Interviewer: Which surface of the target does this antibody Fv cover?

Designer: A largely helical patch, rich in glutamate, and a neighbouring loop on a DUF4160 domain-containing protein from Desulfovibrionaceae. All structures and outcomes here are model predictions, untested by experiment.

Interviewer: The target's sequence is: MLVSGEKLISPTIHRINKIKISLNANDHNSPHIHVVSPDFIVLINIRTCEVFKGQARAAQLNDVLSWVKENQEWLLEEWEKRGK

The starting Fv is: VH: QVQLTESGPGLVAPSQSLSITCTVSGFSLTKLRMHWVRQPPGKGLEWLVVIYDQGDADYNSALKSRLSISKDNSKSQVFLKMNSLQTDDTAMYYCARGVTMGYWGQGTTLTVSS VL: DIELTQSPATLSVTPGDSVSLSCRASQSVGGNLHWYQQKSHESPRLLIKYASIDGSGIPSRFSGSGSGTDFTLSINSVETEDFGMYFCQQSKSESYTFGGGTKLEIK

Co-folded model of the target and the binder:
Amino acid sequence: MLVSGEKLISPTIHRINKIKISLNANDHNSPHIHVVSPDFIVLINIRTCEVFKGQARAAQLNDVLSWVKENQEWLLEEWEKRGK
Amino acid sequence: QVQLTESGPGLVAPSQSLSITCTVSGFSLTKLRMHWVRQPPGKGLEWLVVIYDQGDADYNSALKSRLSISKDNSKSQVFLKMNSLQTDDTAMYYCARGVTMGYWGQGTTLTVSS
Amino acid sequence: DIELTQSPATLSVTPGDSVSLSCRASQSVGGNLHWYQQKSHESPRLLIKYASIDGSGIPSRFSGSGSGTDFTLSINSVETEDFGMYFCQQSKSESYTFGGGTKLEIK
Repeated sequence: MLVSGEKLISPTIHRINKIKISLNANDHNSPHIHVVSPDFIVLINIRTCEVFKGQARAAQLNDVLSWVKENQEWLLEEWEKRGK
Repeated sequence: QVQLTESGPGLVAPSQSLSITCTVSGFSLTKLRMHWVRQPPGKGLEWLVVIYDQGDADYNSALKSRLSISKDNSKSQVFLKMNSLQTDDTAMYYCARGVTMGYWGQGTTLTVSS
Repeated sequence: DIELTQSPATLSVTPGDSVSLSCRASQSVGGNLHWYQQKSHESPRLLIKYASIDGSGIPSRFSGSGSGTDFTLSINSVETEDFGMYFCQQSKSESYTFGGGTKLEIK
């Protein structure tokens, strides 16, 4: 469905199977990523590596959270570039 | 495993220039920023410079006229140059990685003495 | 540049004591304040990032608090391996700065 003003979708920066991870340049809150799969949508804070919006079971997020922790500094770099 | 290793000349005379190298492994310099930080003997830490993933840099304003930083991504090396050395530039020089500086090298000692 | 003032300069304690170290910024750094431990003859070690988030592998007895200009590092029940220097550092500006440090020493 297209709404008036058409929603812009940020490019995927990483994939784990069917899970897409993206950074949204329009966000002015704390550094975070959008994590989207067919079964769930969550936002993860890059500084804490914790979900702060949306719901998913821990088993669905294990690989994502491990990847976020392992790549935290790169995600912070990419966030700062998009905030400028 | 992430490793950072500094190397440099050890001893230099006043008015000469410093060249030191940080060699890294376990990550790509194309993705993460690098810093130089120094510590005079018995004193605190002084941040000197950052080089960003794309090669641009920001410098400590008090030292900017004497510092330059560059890197060679393919060799995984970051280079610091400092001109017009004085005895108070004597310090341990560290490289460090990232926005939050979670990884540090062991440091290399510079002594500036006549 | 943003100046960071740490107090006290030296803190003498007995193992088991709980202590707080202060860092005050000359202007607001928001949450962009980090804490490092440096033991004798070692490189600095990141303890706390973004005022209150534990660094990797950091014991739970370390905690950080504050925002803006006034920050505290707390050590609950100091252990003998905790003696050394503690530095705060801000990353709000592109020109990072460190505080002058607090020496934690055995009484």

Numbering runs sequentially along each chain. Binder residues are marked heavy-chain or light-chain, and the rest are the target's.

We begin with heavy-chain Arg33Ile, in CDR-H1. The arginine forms salt bridges with Glu77 and Glu80, and its backbone hydrogen-bonds to Glu77. Is weaker binding predicted?

Designer: Yes, it's predicted to be far weaker, with no reliable pose. Isoleucine cannot pair with either carboxylate, which probably removes an anchor.

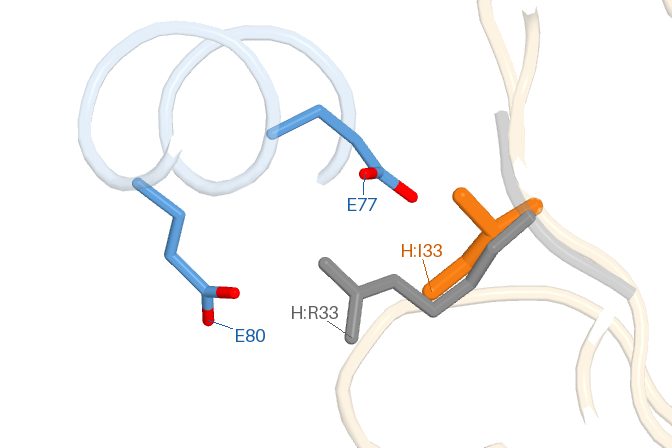
Heavy-chain Arg33Ile overlaid on the earlier pose near Glu77 and Glu80, with the old side chain gray, the new one orange and target residues blue. Each close-up shows one of several predicted models, with close polar atoms joined by dashes; the discussion ignores those that don't recur across predictions.

Interviewer: In CDR-H2, heavy-chain Asp53 pairs with Lys81 but lies near Glu77 and Glu78. Does Asp53Thr push predicted affinity up or down?

Designer: Up, and this becomes the working design. Threonine only grazes Glu77 and Lys81. Relief from like-charge repulsion apparently outweighs the lost salt bridge.

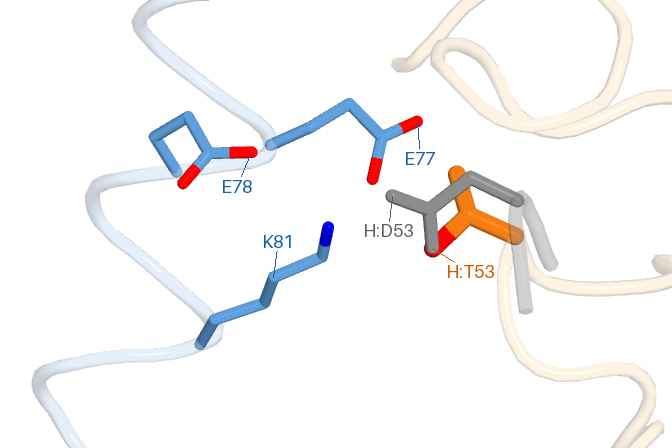
Heavy-chain Asp53Thr with Glu77, Glu78 and Lys81.

Interviewer: Heavy-chain Lys31, in CDR-H1, rests against Trp74. Is Lys31Ile neutral for predicted binding?

Designer: No, it's detrimental. Isoleucine also rests on Trp74, so the contacts don't explain it. A long, positive side chain may better suit an aromatic ring in acidic surroundings.

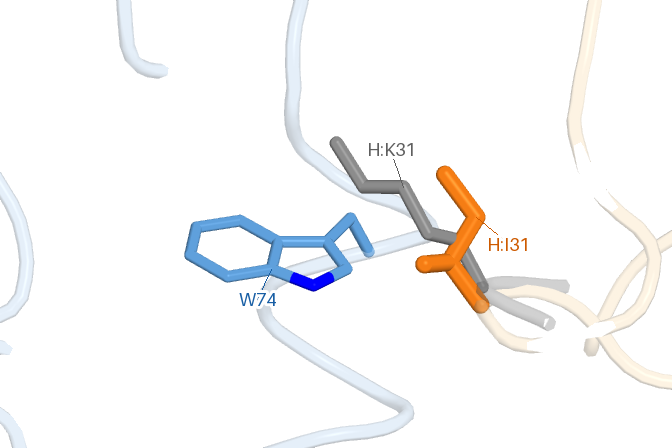
Heavy-chain Lys31Ile with Trp74.

Interviewer: Next is heavy-chain Leu32Ile/Gly98Asp. The leucine lies against Glu73 and Trp74, and the CDR-H3 glycine skims Glu73. How does the variant stack up against the working design?

Designer: Far behind in predicted binding, without a dependable pose. Aspartate may repel Glu73, or isoleucine's branching may fit poorly; this round cannot separate them.

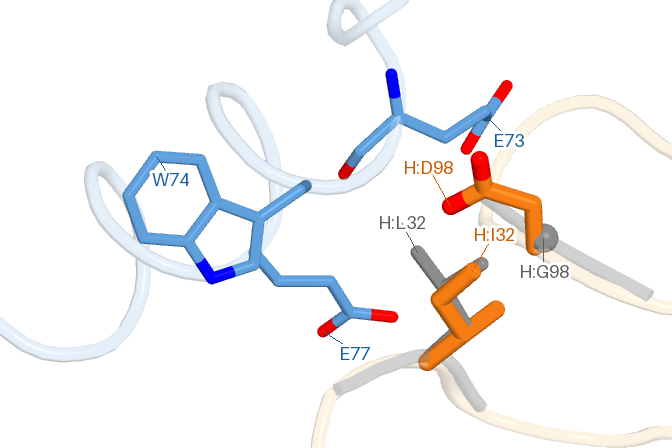
Heavy-chain Leu32Ile/Gly98Asp overlaid on the earlier pose near Glu73, Trp74 and Glu77.

Interviewer: Now heavy-chain Leu32Met with light-chain Lys49Tyr/Tyr50Phe. The framework lysine hydrogen-bonds to Gln72, and the CDR-L2 tyrosine packs against Arg47 and Leu76. Is this variant predicted to bind less well?

Designer: Yes, much weaker binding is predicted. Each new residue keeps its predecessor's partners, but the pose shifts and heavy-chain Arg33 loses its backbone bond to Glu77. The bulky new tyrosine might be responsible, though nothing isolates it.

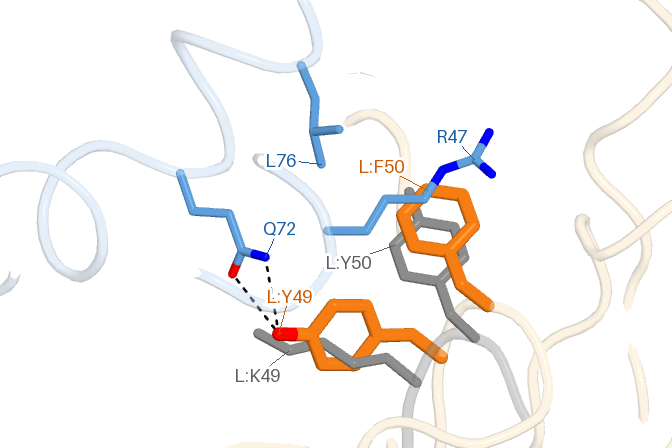
Light-chain Lys49Tyr/Tyr50Phe with Arg47, Gln72 and Leu76.

Interviewer: Take heavy-chain Lys31Leu/Gln54Asn with light-chain Asn32Gly. The lysine meets Trp74, the glutamine has no steady partner, and the CDR-L1 asparagine brushes Arg47. Which way does predicted affinity move?

Designer: Sharply down. Leucine still meets Trp74, the other two make no lasting contact, and the pose moves. Losing positive charge may again matter, but the cause is unclear.

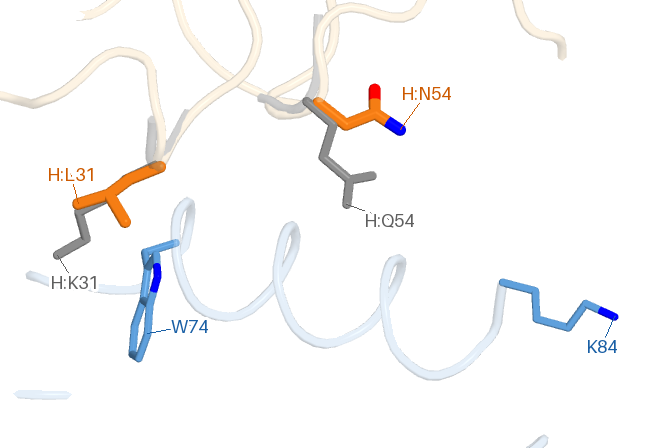
Heavy-chain Lys31Leu/Gln54Asn with Trp74 and Lys84.

Interviewer: Light-chain Lys49Asn alone replaces the lysine bonded to Gln72. Is that neutral?

Designer: No, it's predicted to be very detrimental. Asparagine loses the contact, probably being too short to reach. Extra packing of heavy-chain Val99 against Glu77 doesn't compensate.

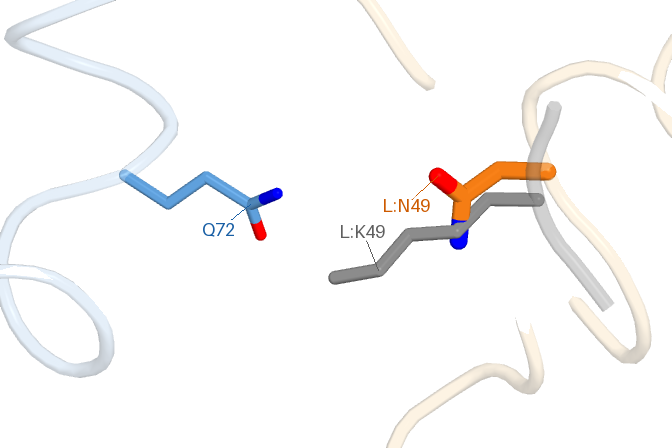
Light-chain Lys49Asn with Gln72.

Interviewer: Heavy-chain Val99Leu comes with light-chain Tyr50Ala. Both old residues touch Leu76; the valine's backbone also bonds to Glu73, and the tyrosine meets Arg47. How does this compare?

Designer: It's predicted far behind, with no trustworthy pose. Removing the ring while reshaping the valine plausibly spoils the packing around Leu76.

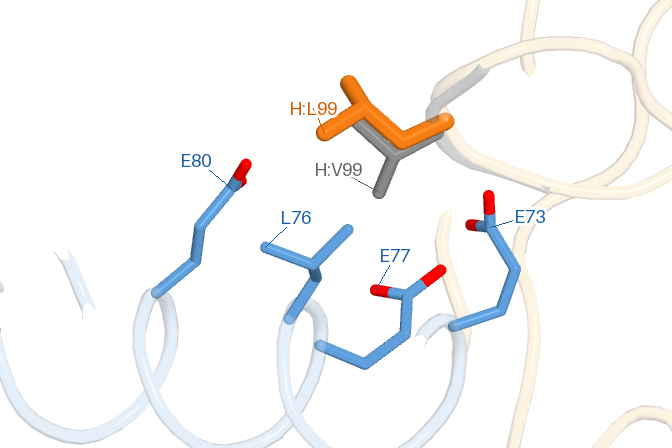
Heavy-chain Val99Leu overlaid on the earlier pose near Glu73, Leu76, Glu77 and Glu80.

Interviewer: Consider heavy-chain Thr100Val with light-chain Lys49Arg/Tyr50Gln. The threonine bonds to Glu73 through backbone and side chain, while the others hold Gln72, Arg47 and Leu76. Would you anticipate a loss in predicted binding?

Designer: Yes, a large one, and no pose is convincing. The threonine's hydroxyl and the aromatic ring vanish together. Either could matter, so arginine can't be judged separately.

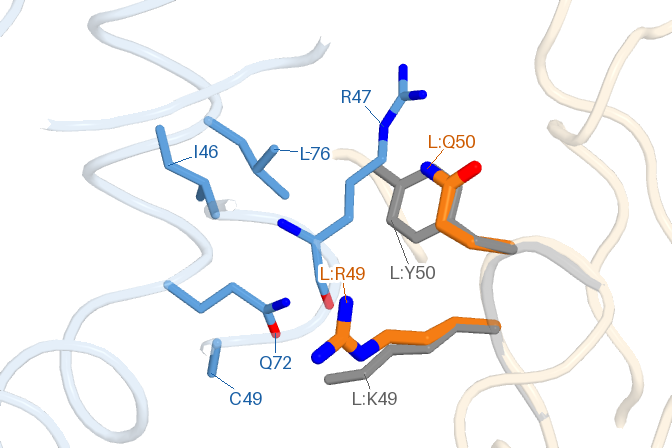
Light-chain Lys49Arg/Tyr50Gln overlaid on the earlier pose near Arg47, Gln72 and Leu76.

Interviewer: What about light-chain Asn32Asp/Tyr50Phe? The asparagine brushes Arg47, and the tyrosine lies against Arg47 and Leu76. Is predicted affinity up or down?

Designer: Up, and both substitutions enter the working design. Aspartate forms a salt bridge with Arg47, while phenylalanine preserves the ring's packing. The charge pair is the likelier source of the gain, though it isn't isolated.

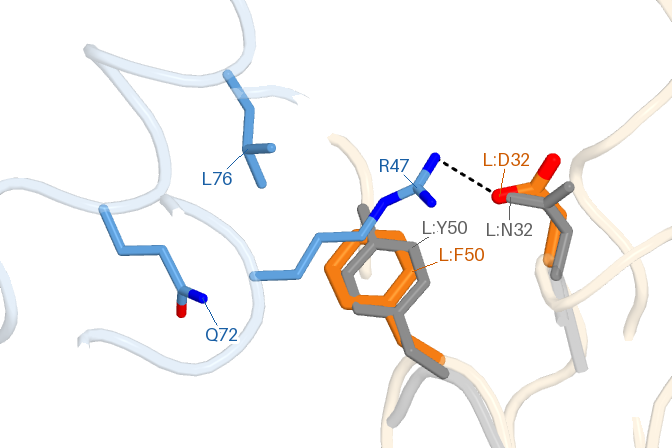
Light-chain Asn32Asp/Tyr50Phe with Arg47, Gln72 and Leu76.

Interviewer: Heavy-chain Lys31Leu/Thr100Ile with light-chain Asp32Asn changes residues contacting Trp74, Glu73 and Arg47, respectively. Is the combination neutral?

Designer: No, it's predicted to hurt. Leucine keeps Trp74, isoleucine trades the Glu73 bonds for packing on Leu76, and asparagine offers Arg47 a hydrogen bond instead of a salt bridge. Heavy-chain Val99 gains contact with Glu77 and Glu80, but added packing seems a poor substitute for the polar pairings.

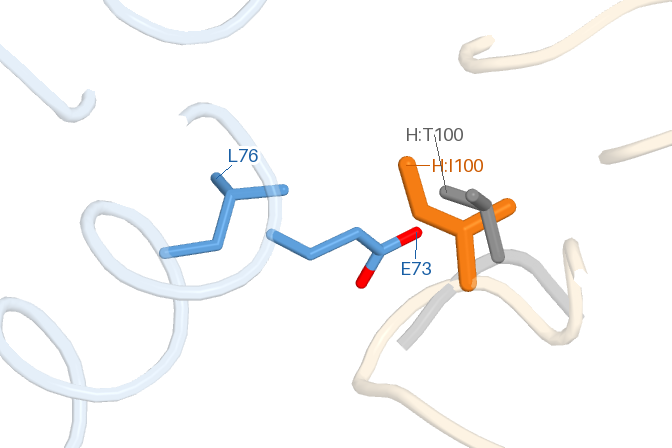
Heavy-chain Thr100Ile with Glu73 and Leu76.

Interviewer: Next, heavy-chain Lys31Arg with light-chain Ile53Val/Tyr96Arg. The lysine sits on Trp74, the CDR-L2 isoleucine on Arg47 and Thr48, and the CDR-L3 tyrosine has no steady partner. Where does it stand?

Designer: Ahead in predicted binding, so all three are carried forward. Heavy-chain Arg31 stays on Trp74, valine keeps only Thr48, and light-chain Arg96 makes no stable contact. Arginine may stack well on tryptophan, and extra positive charge may suit the acidic helix, but no single substitution can take the credit.

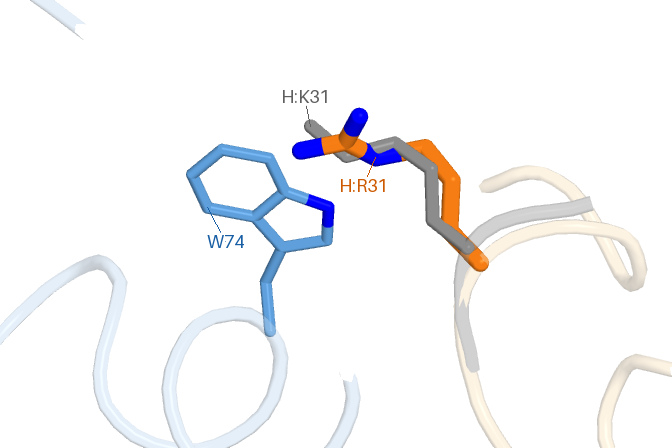
Heavy-chain Lys31Arg with Trp74.

Interviewer: Heavy-chain Arg33Tyr replaces the arginine bridging Glu77 and Glu80. Is it expected to bind less well?

Designer: Yes, far less well, with no credible pose. Tyrosine is large and can donate a hydrogen bond, so its sharing isoleucine's fate suggests the charge is what matters.

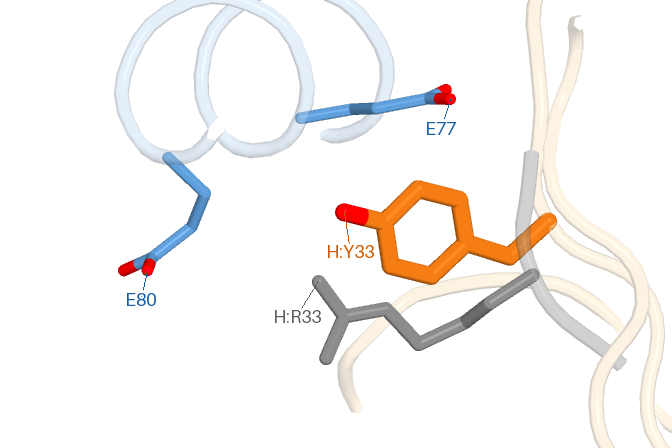
Heavy-chain Arg33Tyr with Glu77 and Glu80.

Interviewer: Heavy-chain Val99Ile/Thr100Ile alters both CDR-H3 residues bonded to Glu73, including the valine on Leu76. What's your view of the predicted affinity?

Designer: It goes down. Heavy-chain Ile99 packs against Leu76 and Glu77, while heavy-chain Ile100 only grazes Glu73 and Leu76. The hydrogen bonds to Glu73 are gone, which probably explains the drop.

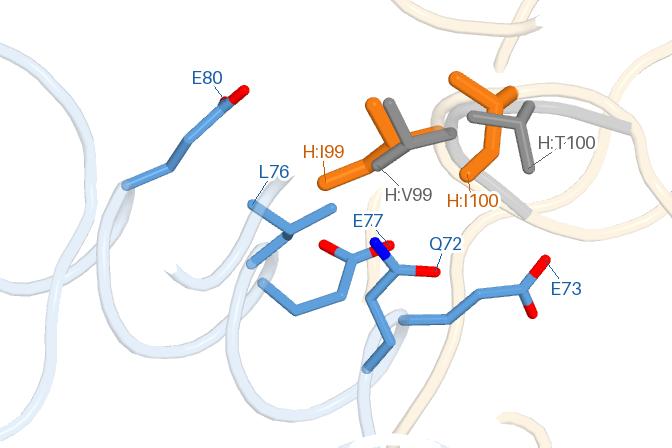
Heavy-chain Val99Ile/Thr100Ile with Glu73, Leu76 and Glu77.

Interviewer: Now heavy-chain Thr53Val/Val99Phe with light-chain Asp32Thr. The threonine skims Glu77 and Lys81, the valine holds Glu73 and Leu76, and the aspartate pairs with Arg47. Is this neutral?

Designer: No, the prediction is unfavorable. Phenylalanine keeps its predecessor's contacts and adds Glu80, and the new valine just brushes Glu77. Light-chain Thr32 hardly reaches Arg47, making the lost salt bridge a likely contributor.

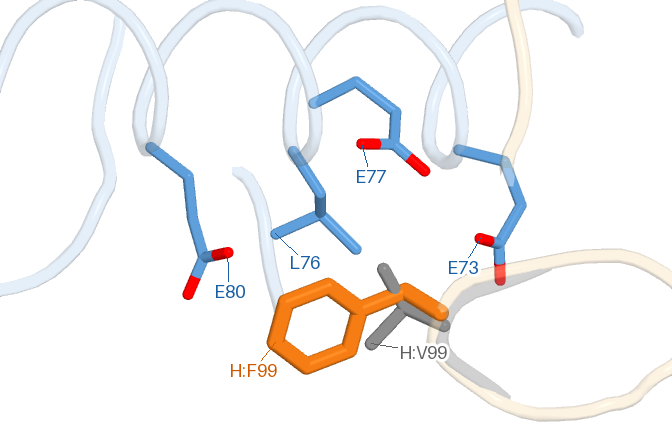
Heavy-chain Val99Phe with Glu73, Leu76, Glu77 and Glu80.

Interviewer: Heavy-chain Gly98Ala comes with light-chain Gly30Arg/Gly55Asn. Of these glycines, only the heavy-chain one touches the target, lightly, at Glu73. How does the variant stack up?

Designer: Roughly level in predicted binding, so the working design stays. Alanine packs against Glu73 and heavy-chain Arg97 gains a salt bridge to it, but heavy-chain Val99 and Thr100 lose their bonds there. These changes may cancel. Neither new light-chain residue finds a steady partner.

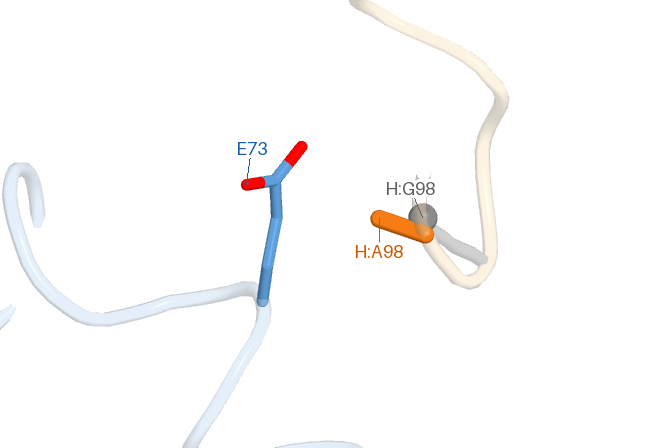
Heavy-chain Gly98Ala with Glu73.

Interviewer: Heavy-chain Gln54Glu changes a CDR-H2 residue with no lasting contact. Would you anticipate a drop in predicted binding?

Designer: No, comparable binding is predicted, and it isn't adopted. Glutamate rests against Lys81 without forming a salt bridge, which apparently adds little.

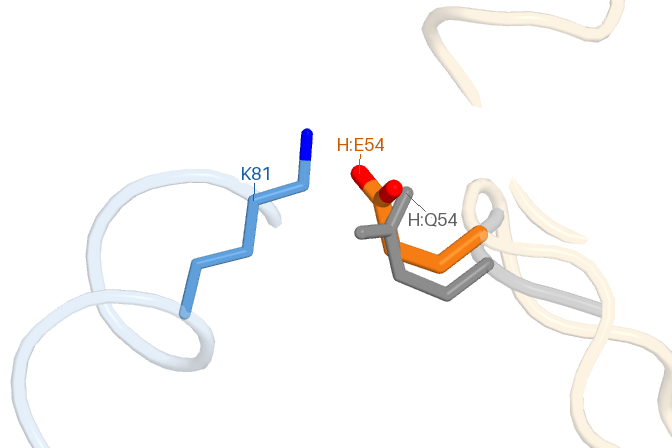
Heavy-chain Gln54Glu with Lys81.

Interviewer: Take heavy-chain Leu32Ser with light-chain Phe50Pro/Val53Leu. The leucine covers Glu73 and Trp74, the phenylalanine Arg47 and Leu76, and the valine Thr48. Does predicted affinity rise or fall?

Designer: It falls steeply, and the pose becomes uncertain. Two sizeable packing groups disappear, and proline may distort CDR-L2, but their shares can't be separated.

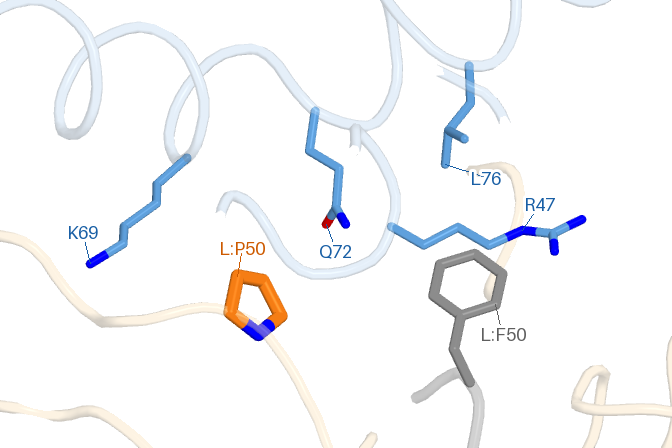
Light-chain Phe50Pro overlaid on the earlier pose near Arg47, Gln72 and Leu76.

Interviewer: Which design comes out best overall?

Designer: The one carrying heavy-chain Lys31Arg/Asp53Thr and light-chain Asn32Asp/Tyr50Phe/Ile53Val/Tyr96Arg. It is predicted to bind far better than the starting Fv, with a confidently modelled interface.

Its sequence is: VH: QVQLTESGPGLVAPSQSLSITCTVSGFSLTRLRMHWVRQPPGKGLEWLVVIYTQGDADYNSALKSRLSISKDNSKSQVFLKMNSLQTDDTAMYYCARGVTMGYWGQGTTLTVSS VL: DIELTQSPATLSVTPGDSVSLSCRASQSVGGDLHWYQQKSHESPRLLIKFASVDGSGIPSRFSGSGSGTDFTLSINSVETEDFGMYFCQQSKSESRTFGGGTKLEIK

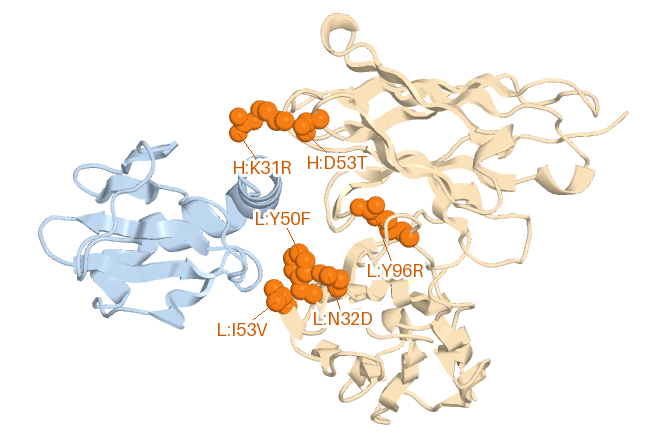
The final complex, with the target pale blue, the binder pale orange and side chains that differ from the start as orange spheres.

Interviewer: So what does this target want from a binder?

Designer: The predictions favor matching its charges locally: heavy-chain Arg33 against Glu77 and Glu80, neutral threonine at heavy-chain 53, and light-chain Asp32 facing Arg47. They favor hydrogen bonds from light-chain Lys49 to Gln72 and from heavy-chain Val99 and Thr100 to Glu73.

For packing, they favor a long, positive side chain at heavy-chain 31 on Trp74, with heavy-chain Leu32 beside it. An aromatic ring at light-chain 50 covers Arg47 and Leu76, and light-chain Val53 meets Thr48. Support for these leucine, ring and valine choices comes only from combined substitutions.

They disfavor removing the charge at heavy-chain 33, shortening light-chain 49, crowding the glutamates with acidic side chains, and trading polar pairings for hydrophobic bulk.